Mutations in a minibinder against a DUF6314 family protein

An arginine stood out among the aromatic and aliphatic residues of the binding site on the target, a DUF6314 family protein from Bacteroidota. The site spanned several strands and their adjoining loops.

Target sequence: MDKRARNIFENLKGDWTLNRIIKDLNLNEINTASGVASFSQSSLDEIDSLYYVENGKLLLKKINKLINFTREYIYKIVDNQIDIILNDGVTKGNLFQTLIFENNEHELKGSEHICKLDRHNGKYYFIDKFNFYIEYTVNGPKTNLLIRTNYSKINNACL

Starting 64-residue binder: MSLERKKEILYRTFAFPIPEAKDLKVTENDDGSVTIHFPNGQTVVLSKKEIDILVDEYEEYERR

Here is the predicted structure of the unmutated complex.
């Protein structure tokens, strides 16, 4: 039995800071975001799902505007893969991406998500128990974004 | 500038934070500001000045 997805889930549980850099290659602009995220298990018998909530602020530099944001996903183990399911708004319940291990047990590639003419691709890099990052791209006729989100574990309560 | 053109510009601006933002809804208010309704139920208001800056940037890029 492949335990890699389960190990990822156990490491994800808890609270994280996030810091995001959004580079628009068409406009040569950088926007940033910061906030907090949590992965939680809703009940003791629901071992295959983690509920993800993030809250933060996005800085749109061109207009010097801070925008509050929130997002919710459900991360679900299905066999040895991780499904990410949209969990807010009118698209709640739809599959967003499936993460598949690539190269080693610390790297997962997300399935391509198509939104209009834009192709969304992501890859997860798990550095250690307290740090992971996502490299995400959005490519389309009028869109060319590089996004990197760094997650750092907030709680070191394993003392 | 038409509301549909503003929707296109705003979709490109916010595509990243909400990957399913294909159905972004935008309301133009009487004072020239716009209200953006995200599929997750969140709303954001941009002043007339703010939206004009984003529109001018988009138009300059398209002229290149």
């Amino acid at each position: 039995m492949d335990k890699r997805a389960r190990n990822i889930f156990e490491n994800l549980k808890g609270d994280w800071t996030l810091n995001r850099i959004i580079k628009d290659l068409n406009l040569n602009e950088i926007n940033t975001a910061s906030g907090v995220a949590s992965f939680s298990q809703s009940s003791l018998d629901e071992i295959d799902s983690l509920y993800y909530v993030e809250n933060g602020k996005l800085l749109l530099k061109k207009i010097n505007k801070l925008i509050n944001f929130t997002r919710e996903y459900i991360y679900k183990i299905v066999d040895n893969q991780i499904d990410i399911i949209l969990n807010d708004g009118v698209t709640k319940g739809n599959l967003f991406q499936t993460l598949i291990f690539e190269n080693n047990e610390h790297e997962l590639k997300g399935s391509e998500h198509i939104c209009k003419l834009d192709r969304h691709n992501g890859k997860y890099y798990f550095i250690d128990k307290f740090n992971f990052y996502i490299e995400y791209t959005v490519n389309g006729p009028k869109t060319n974004l590089l996004i990197r989100t760094n997650y750092s574990k907030i709680n070191n309560a394993c003392l | 500038m038409s509301l549909e053109r503003k929707k296109e510009i705003l979709y490109r601006t916010f595509a990243f934070p909400i990957p399913e933002a294909k159905d972004l809804k935008v309301t133009e208010n009487d004072d020239g500001s716009v209200t953006i309704h995200f599929p997750n139920g969140q709303t954001v208001v941009l002043s007339k000045k703010e939206i004009d800056i984003l529109v001018d940037e988009y138009e300059e890029y398209e002229r290149r």

All structures were predicted, and the binding outcomes were computed from them rather than measured.

That arginine, target Arg71, initially formed a salt bridge with Glu20 in a binder loop. The binder's first helix laid Phe14 and Phe16 on the target's strands, its third strand ran beside target Lys65 and Ile67, and its second helix met target Leu27 and Ile63. Each mutant was compared with the parent sequence, meaning the best design up to that point.

(1) There was reason to expect that L46A/E50R/E57Y made binding much weaker. Binder Leu46 in the third strand and Glu50 in the second helix had both rested on target Lys65, the latter through a salt bridge, while Glu57 lay against target Leu27 and Lys62. The mutant could not be placed reliably, so lost packing and repulsion near the lysine remained inferences. The parent sequence was kept.

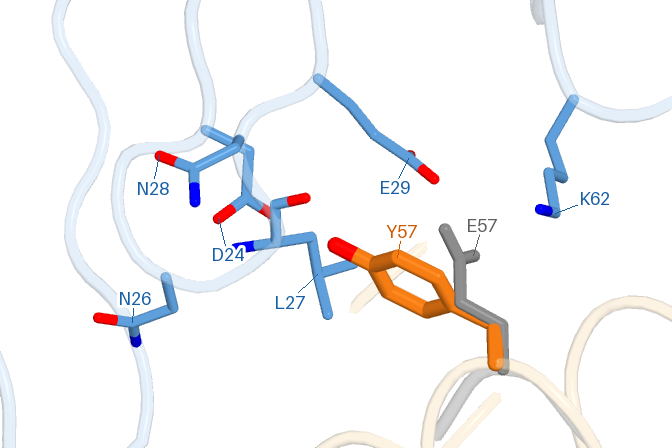
E57Y, laid onto the earlier pose near target Leu27, Glu29 and Lys62, with the old side chain gray, the new one orange and target residues blue. Dashes in these pictures mark polar contacts in a single prediction; the description keeps to bonds found in a majority of the models.

(2) Taken alone, P17Q was predicted to give tighter binding than the parent sequence. Proline in the first helix had only grazed target Arg71, whereas glutamine hydrogen-bonded to the backbone of target Thr70. An amide able to reach that backbone plausibly outweighed the packing lost by binder Glu20 and Lys22. The mutation was carried forward.

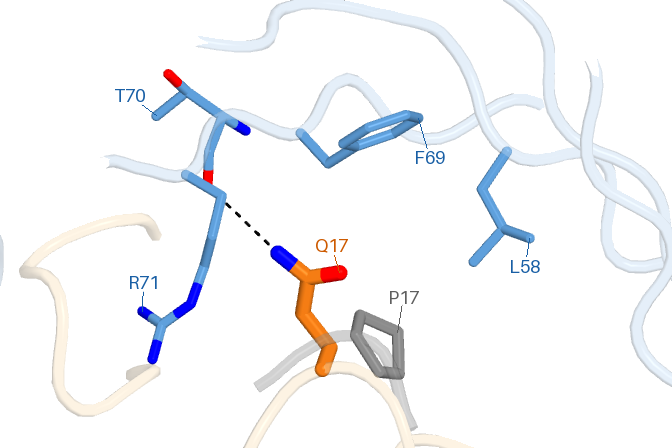
P17Q with target Leu58, Phe69, Thr70 and Arg71.

(3) Computed affinity following P19E/E57R turned out higher. In the binder loop, Glu19 gave up proline's contact with target Leu86 but added a salt bridge to target Arg71 and a hydrogen bond to target Tyr73. In the second helix, Arg57 turned a like-charge approach to target Glu29 into a salt bridge. Either charge pairing could have contributed, and both mutations entered the parent sequence.

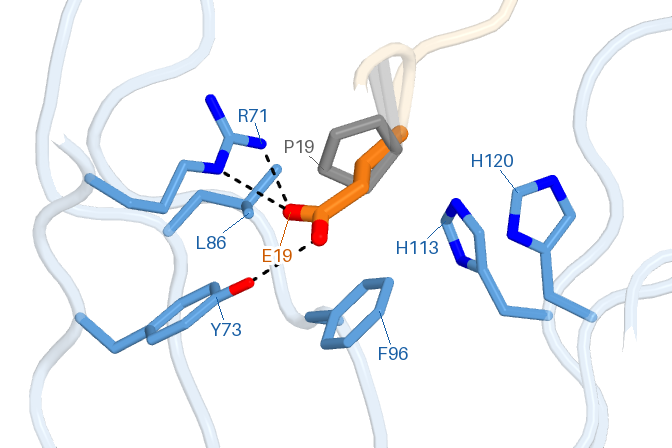
P19E with target Arg71, Tyr73, Leu86 and Phe96.

(4) Modeling suggested that, upon A15V, the binder roughly retained its affinity. Valine in the first helix packed against target Leu145, which alanine had scarcely reached. Losses elsewhere, including the contact of binder Phe16 with target Ile147, may have offset this gain. The mutant was not adopted.

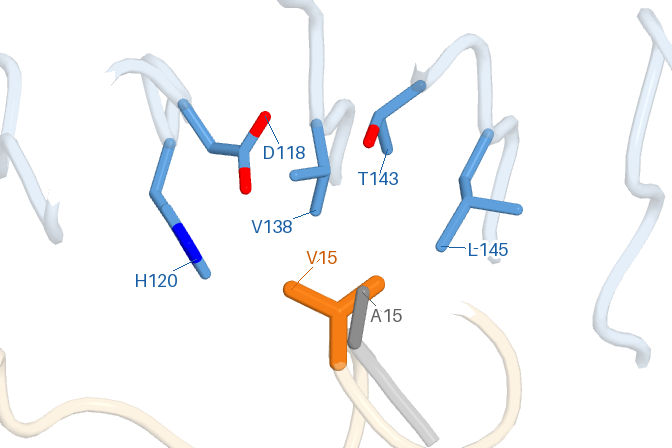
A15V with target His120, Thr143 and Leu145.

(5) The D23I/P39Y/Y61V mutant was predicted to bind less strongly than the parent sequence and was set aside. In the binder loops, Ile23 lost aspartate's salt bridge to target Lys116, and Tyr39 packed against target Gly89 and Val90 in place of a backbone hydrogen bond. Val61 in the second helix kept target Leu27 but lost Asn26. The pose also shifted, further obscuring each mutation's share.

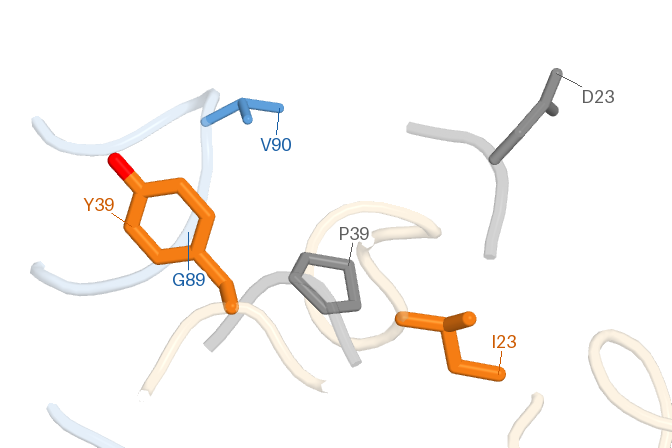
P39Y and D23I near target Gly89 and Val90, with the old binder laid onto the new pose.

(6) With E50Q, engagement with the target was expected to be impaired. Glutamine in the second helix stayed against target Ile63 and hydrogen-bonded to its backbone, but lost both the salt bridge and the packing with target Lys65. Because the two side chains are similar in size, the negative charge probably mattered. Binder Glu50 was retained.

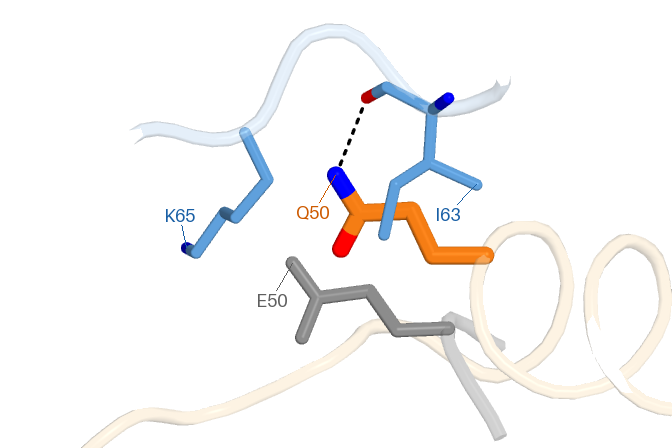
E50Q with target Ile63 and Lys65.

(7) There was reason to expect that E19Q/Y58F made binding neither stronger nor weaker. Gln19 in the binder loop hydrogen-bonded to target Arg71 and Tyr73, and Phe58 in the second helix rested on target Leu27 as tyrosine had. Neutral hydrogen bonds, including new ones from binder Gln17, may have compensated for the missing salt bridge. The parent sequence stood.

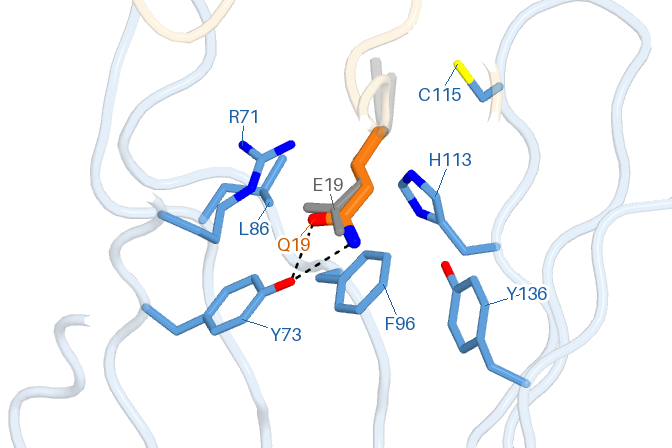
E19Q with target Arg71, Tyr73, Phe96 and His113.

(8) Taken together, Y61V/E62R gave looser predicted binding than the parent sequence, and the pair was dropped. Near the end of the second helix, Val61 reached target Leu27 but no longer Asn26, and Arg62 lost glutamate's marginal contact with target Lys142. Reduced packing, the charge reversal, or the loss of binder Asn40's hydrogen bonds to target Asp88 and Gly89 could have been responsible.

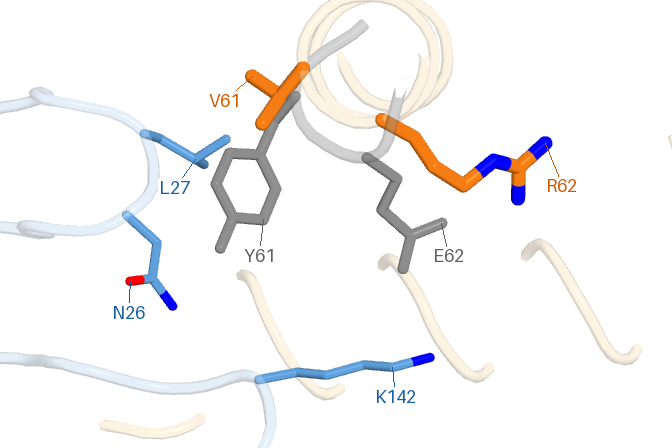
Y61V and E62R with target Asn26, Leu27 and Lys142.

(9) Modeled affinity following E8D/L46N turned out lower. Asp8 in the first helix, a methylene shorter than glutamate, no longer formed a salt bridge with target Lys142. Polar Asn46 in the third strand only brushed target Lys65, against which leucine had packed. Either loss could explain the outcome, and neither mutation was kept.

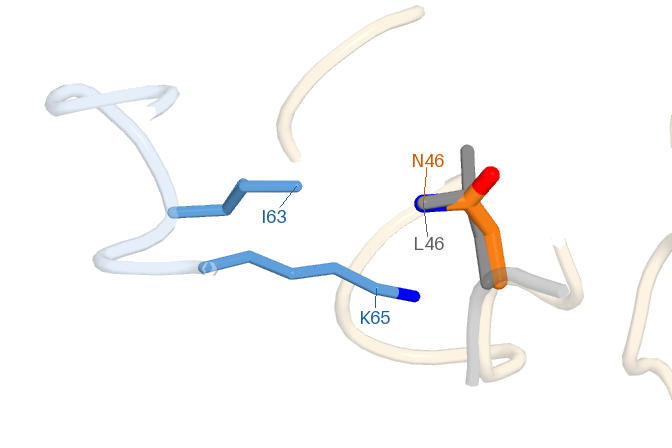
L46N with target Ile63 and Lys65.

(10) Modeling suggested that, upon F16W/I18W/E20I, affinity stayed about the same. In the first helix, Trp16 added contacts with target Arg20 and Phe69, while Trp18 hydrogen-bonded to target Tyr73 and lay against target Phe96, His120 and Tyr136. In the loop, Ile20 traded target Leu86 and Thr91 for Arg71, and binder Glu19 lost target Tyr73 and Phe96. The added bulk seemingly displaced about as much as it contributed, and the parent sequence remained.

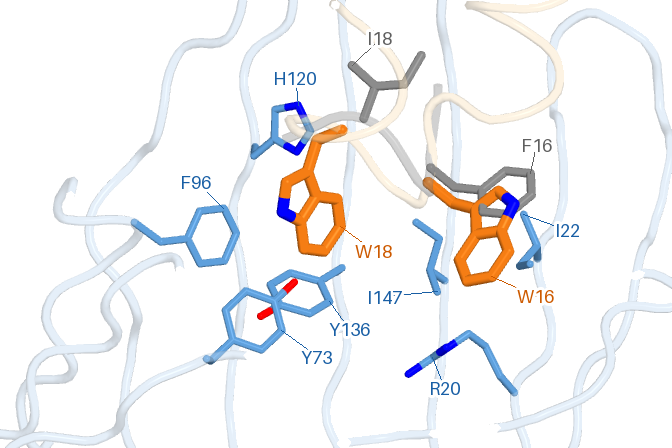
F16W and I18W with target Arg20, Tyr73, Phe96 and Tyr136.

(11) The F14G/E19F mutant was predicted to bind about as strongly as the parent sequence and was not adopted. Gly14 in the first helix lost the packing against target Leu60 and Ile67, and Phe19 in the loop kept only packing against target Arg71. The pose shifted so that binder Phe16 left its own partners for those of Phe14, which may explain why such drastic changes were tolerated.

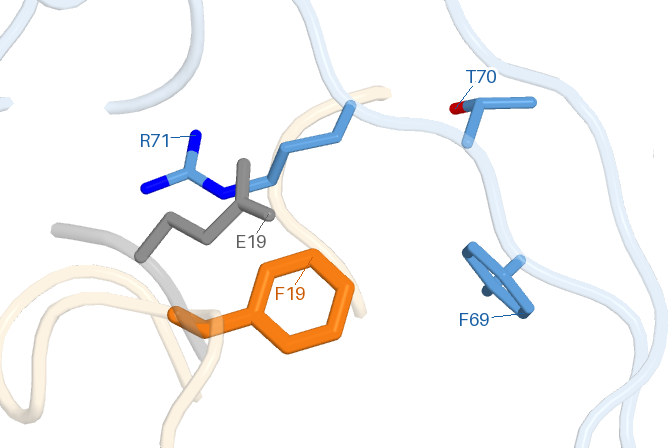
E19F near target Phe69, Thr70 and Arg71, with the old binder laid onto the new pose.

(12) With K22A, engagement with the target was expected to be preserved. The lysine in the binder loop had leaned on target Val90, whereas alanine only skimmed target Val90 and Lys116. The long side chain apparently contributed little, and the parent sequence was unchanged.

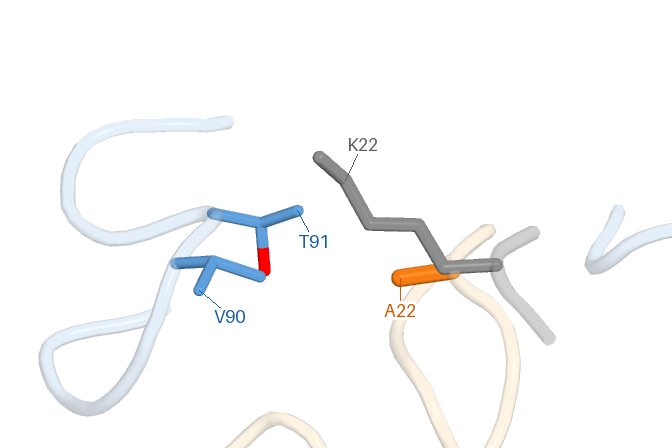
K22A with target Val90 and Thr91.

(13) There was reason to expect that A15G/Y61E made binding much weaker. Gly15 lost alanine's light contacts with target His120, Thr143 and Leu145 and may have loosened the first helix. Glu61 in the second helix lost target Asn26 and placed a charge against hydrophobic target Leu27. The contacts did not fully explain the size of the drop, and the mutant was discarded.

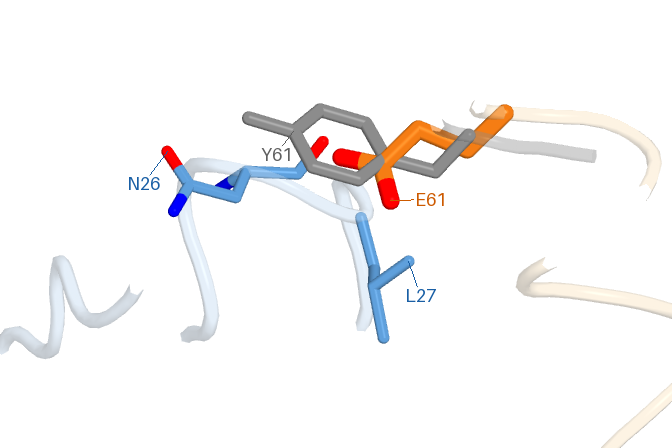
Y61E with target Asn26 and Leu27.

(14) Taken together, A15V/K22A/Q42N gave tighter predicted binding, and this mutant became the parent sequence. In the third strand, Asn42 kept glutamine's hydrogen bond to the backbone of target Thr70 and exchanged packing for a bond to that threonine's side chain. Binder Val15 again met target Leu145, and Ala22 made little contact. A15V and K22A had each been neutral, which pointed to the shorter amide, although Q42N was not tested alone and a joint effect remained possible.

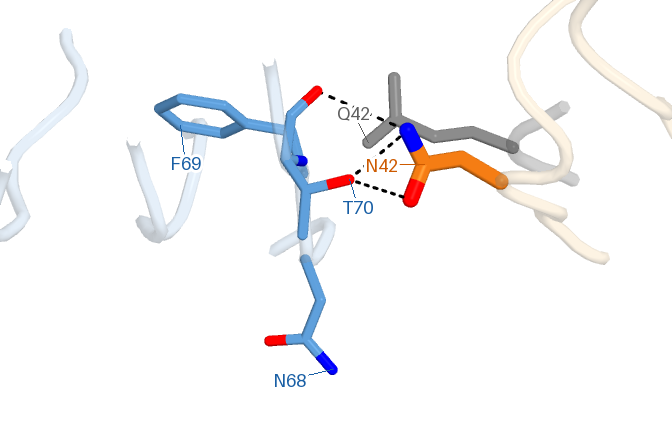
Q42N with target Asn68, Phe69 and Thr70.

(15) Computed affinity following E8D/I18P turned out lower, and both first-helix mutations were dropped. Asp8 again fell short of a salt bridge with target Lys142. Pro18 kept the backbone hydrogen bond to target Arg71 and gained target Phe96, but binder Val15 and Phe16 lost packing, perhaps because the rigid ring altered the helix.

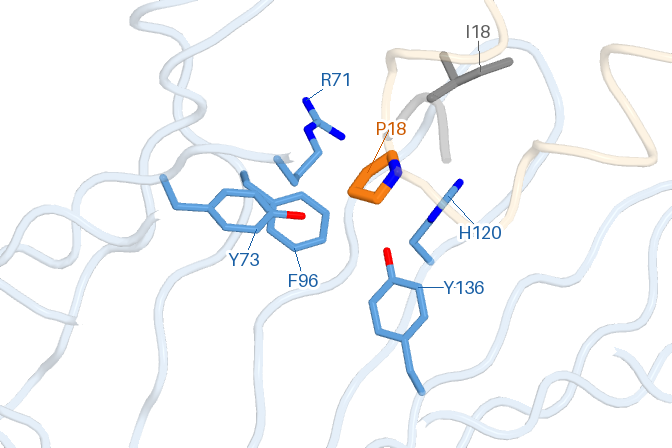
I18P near target Arg71, Tyr73 and Phe96, with the old binder laid onto the new pose.

(16) Modeling suggested that, upon I18P/N42D, the binder lost affinity. Pro18 met target Phe96, this time without the backbone bond to target Arg71, and binder Val15 and Phe16 again lost packing. Asp42 in the third strand preserved the hydrogen bonds to target Thr70. Proline was thus the likelier cause, although the new charge could not be excluded. The parent sequence was kept.

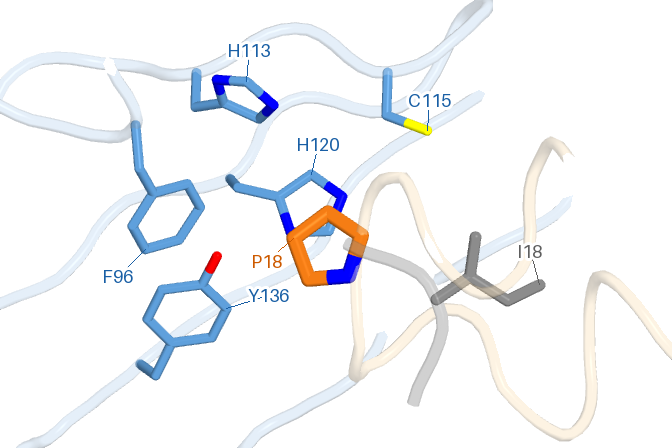
I18P with target Phe96, His120 and Tyr136.

(17) The I18N/E19L/A22K mutant was predicted to bind less strongly than the parent sequence and was rejected. Asn18 in the first helix added hydrogen bonds to target Tyr73, His120 and Tyr136, and Lys22 in the loop returned to target Val90. Binder Leu19, however, merely packed against target Arg71, losing all of glutamate's polar contacts. That loss, or the cost of burying asparagine, may have outweighed the new bonds.

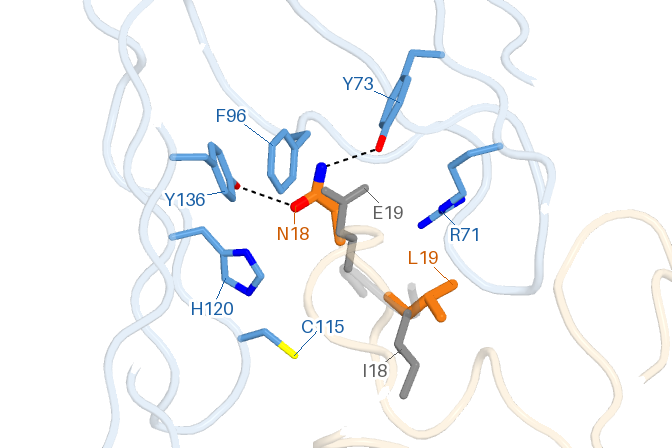
E19L and I18N with target Arg71, Tyr73, His120 and Tyr136.

(18) With D23N, engagement with the target was expected to be impaired. Asparagine in the binder loop settled against target Val90 instead of forming aspartate's salt bridge with target Lys116, and binder Ile18 lost its backbone bond to target Arg71. The two side chains have similar shapes, so charge was the probable difference. Binder Asp23 was retained.

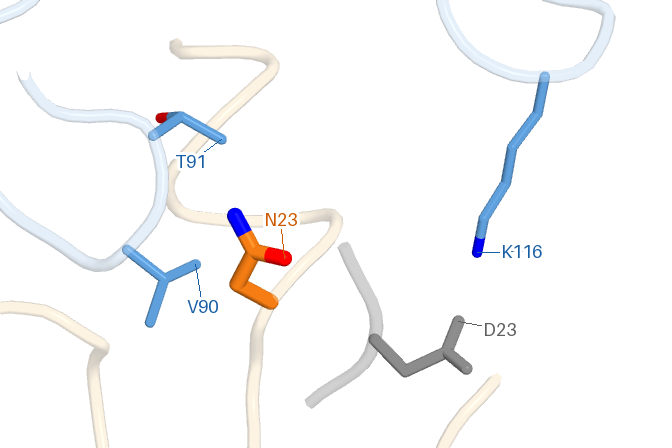
D23N with target Val90, Thr91 and Lys116.

(19) There was reason to expect that A22D/P39V made binding weaker. In the binder loops, Asp22 found no lasting partner, while Val39 kept proline's contact with target Val90 and added Gly89. Binder Phe16 moved from target Arg20 and Tyr136 to Ile22 and Leu58. These contacts offered no clear explanation, and the mutant was not carried forward.

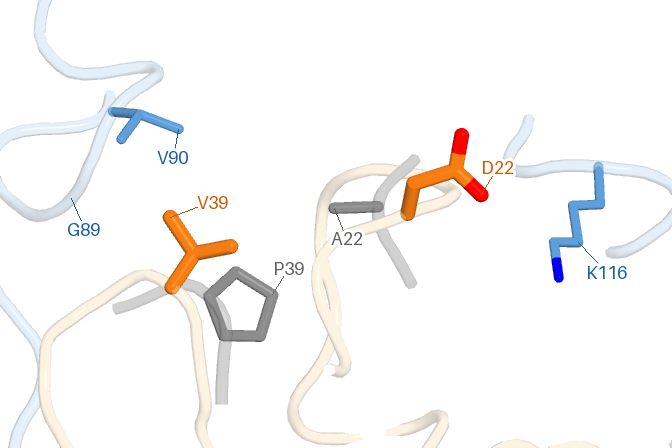
P39V and A22D with target Gly89, Val90 and Lys116.

The best design overall was mutant 14, which carried A15V/P17Q/P19E/K22A/Q42N/E57R and was predicted to bind far more strongly than the starting binder.

Final sequence: MSLERKKEILYRTFVFQIEEAADLKVTENDDGSVTIHFPNGNTVVLSKKEIDILVDRYEEYERR

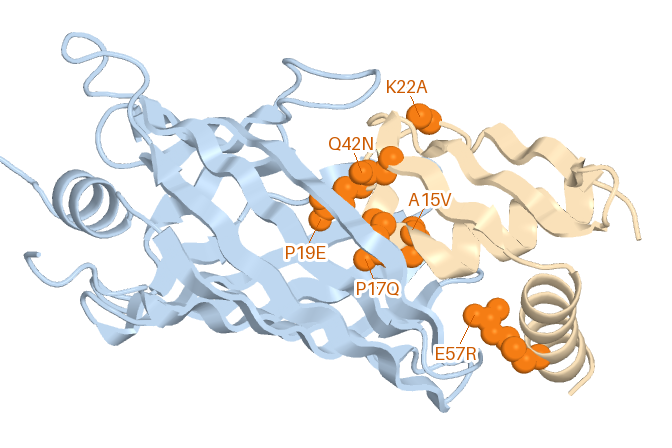
The final complex, with the target pale blue, the binder pale orange and side chains that differ from the start as orange spheres.

The predictions favored a binder that combined hydrophobic packing with matched charges. The clearest support was for acids at binder positions 23 and 50, facing target Lys116 and Lys65, and for glutamine over proline at 17. Combined mutants also supported a full-length glutamate at 8 for target Lys142, arginine at 57 for target Glu29, and asparagine at 42 for target Thr70. Glutamate at 19 suited target Arg71 and Tyr73, although mutants with glutamine or phenylalanine there fared about as well.

For packing, the favored design set Phe14 on target Leu58, Leu60 and Ile67, Phe16 on target Arg20, Tyr136 and Ile147, Leu46 on target Lys65, and Tyr61 on target Asn26 and Leu27. Binder position 15 accepted alanine or valine, and 22 accepted lysine or alanine. The predictions disfavored neutralizing the acids at 23 and 50. On the less direct evidence of combined mutants, they also disfavored aspartate at 8, glycine at 15, proline at 18, a small or polar residue at 46, and valine or glutamate in place of the aromatic ring at 61.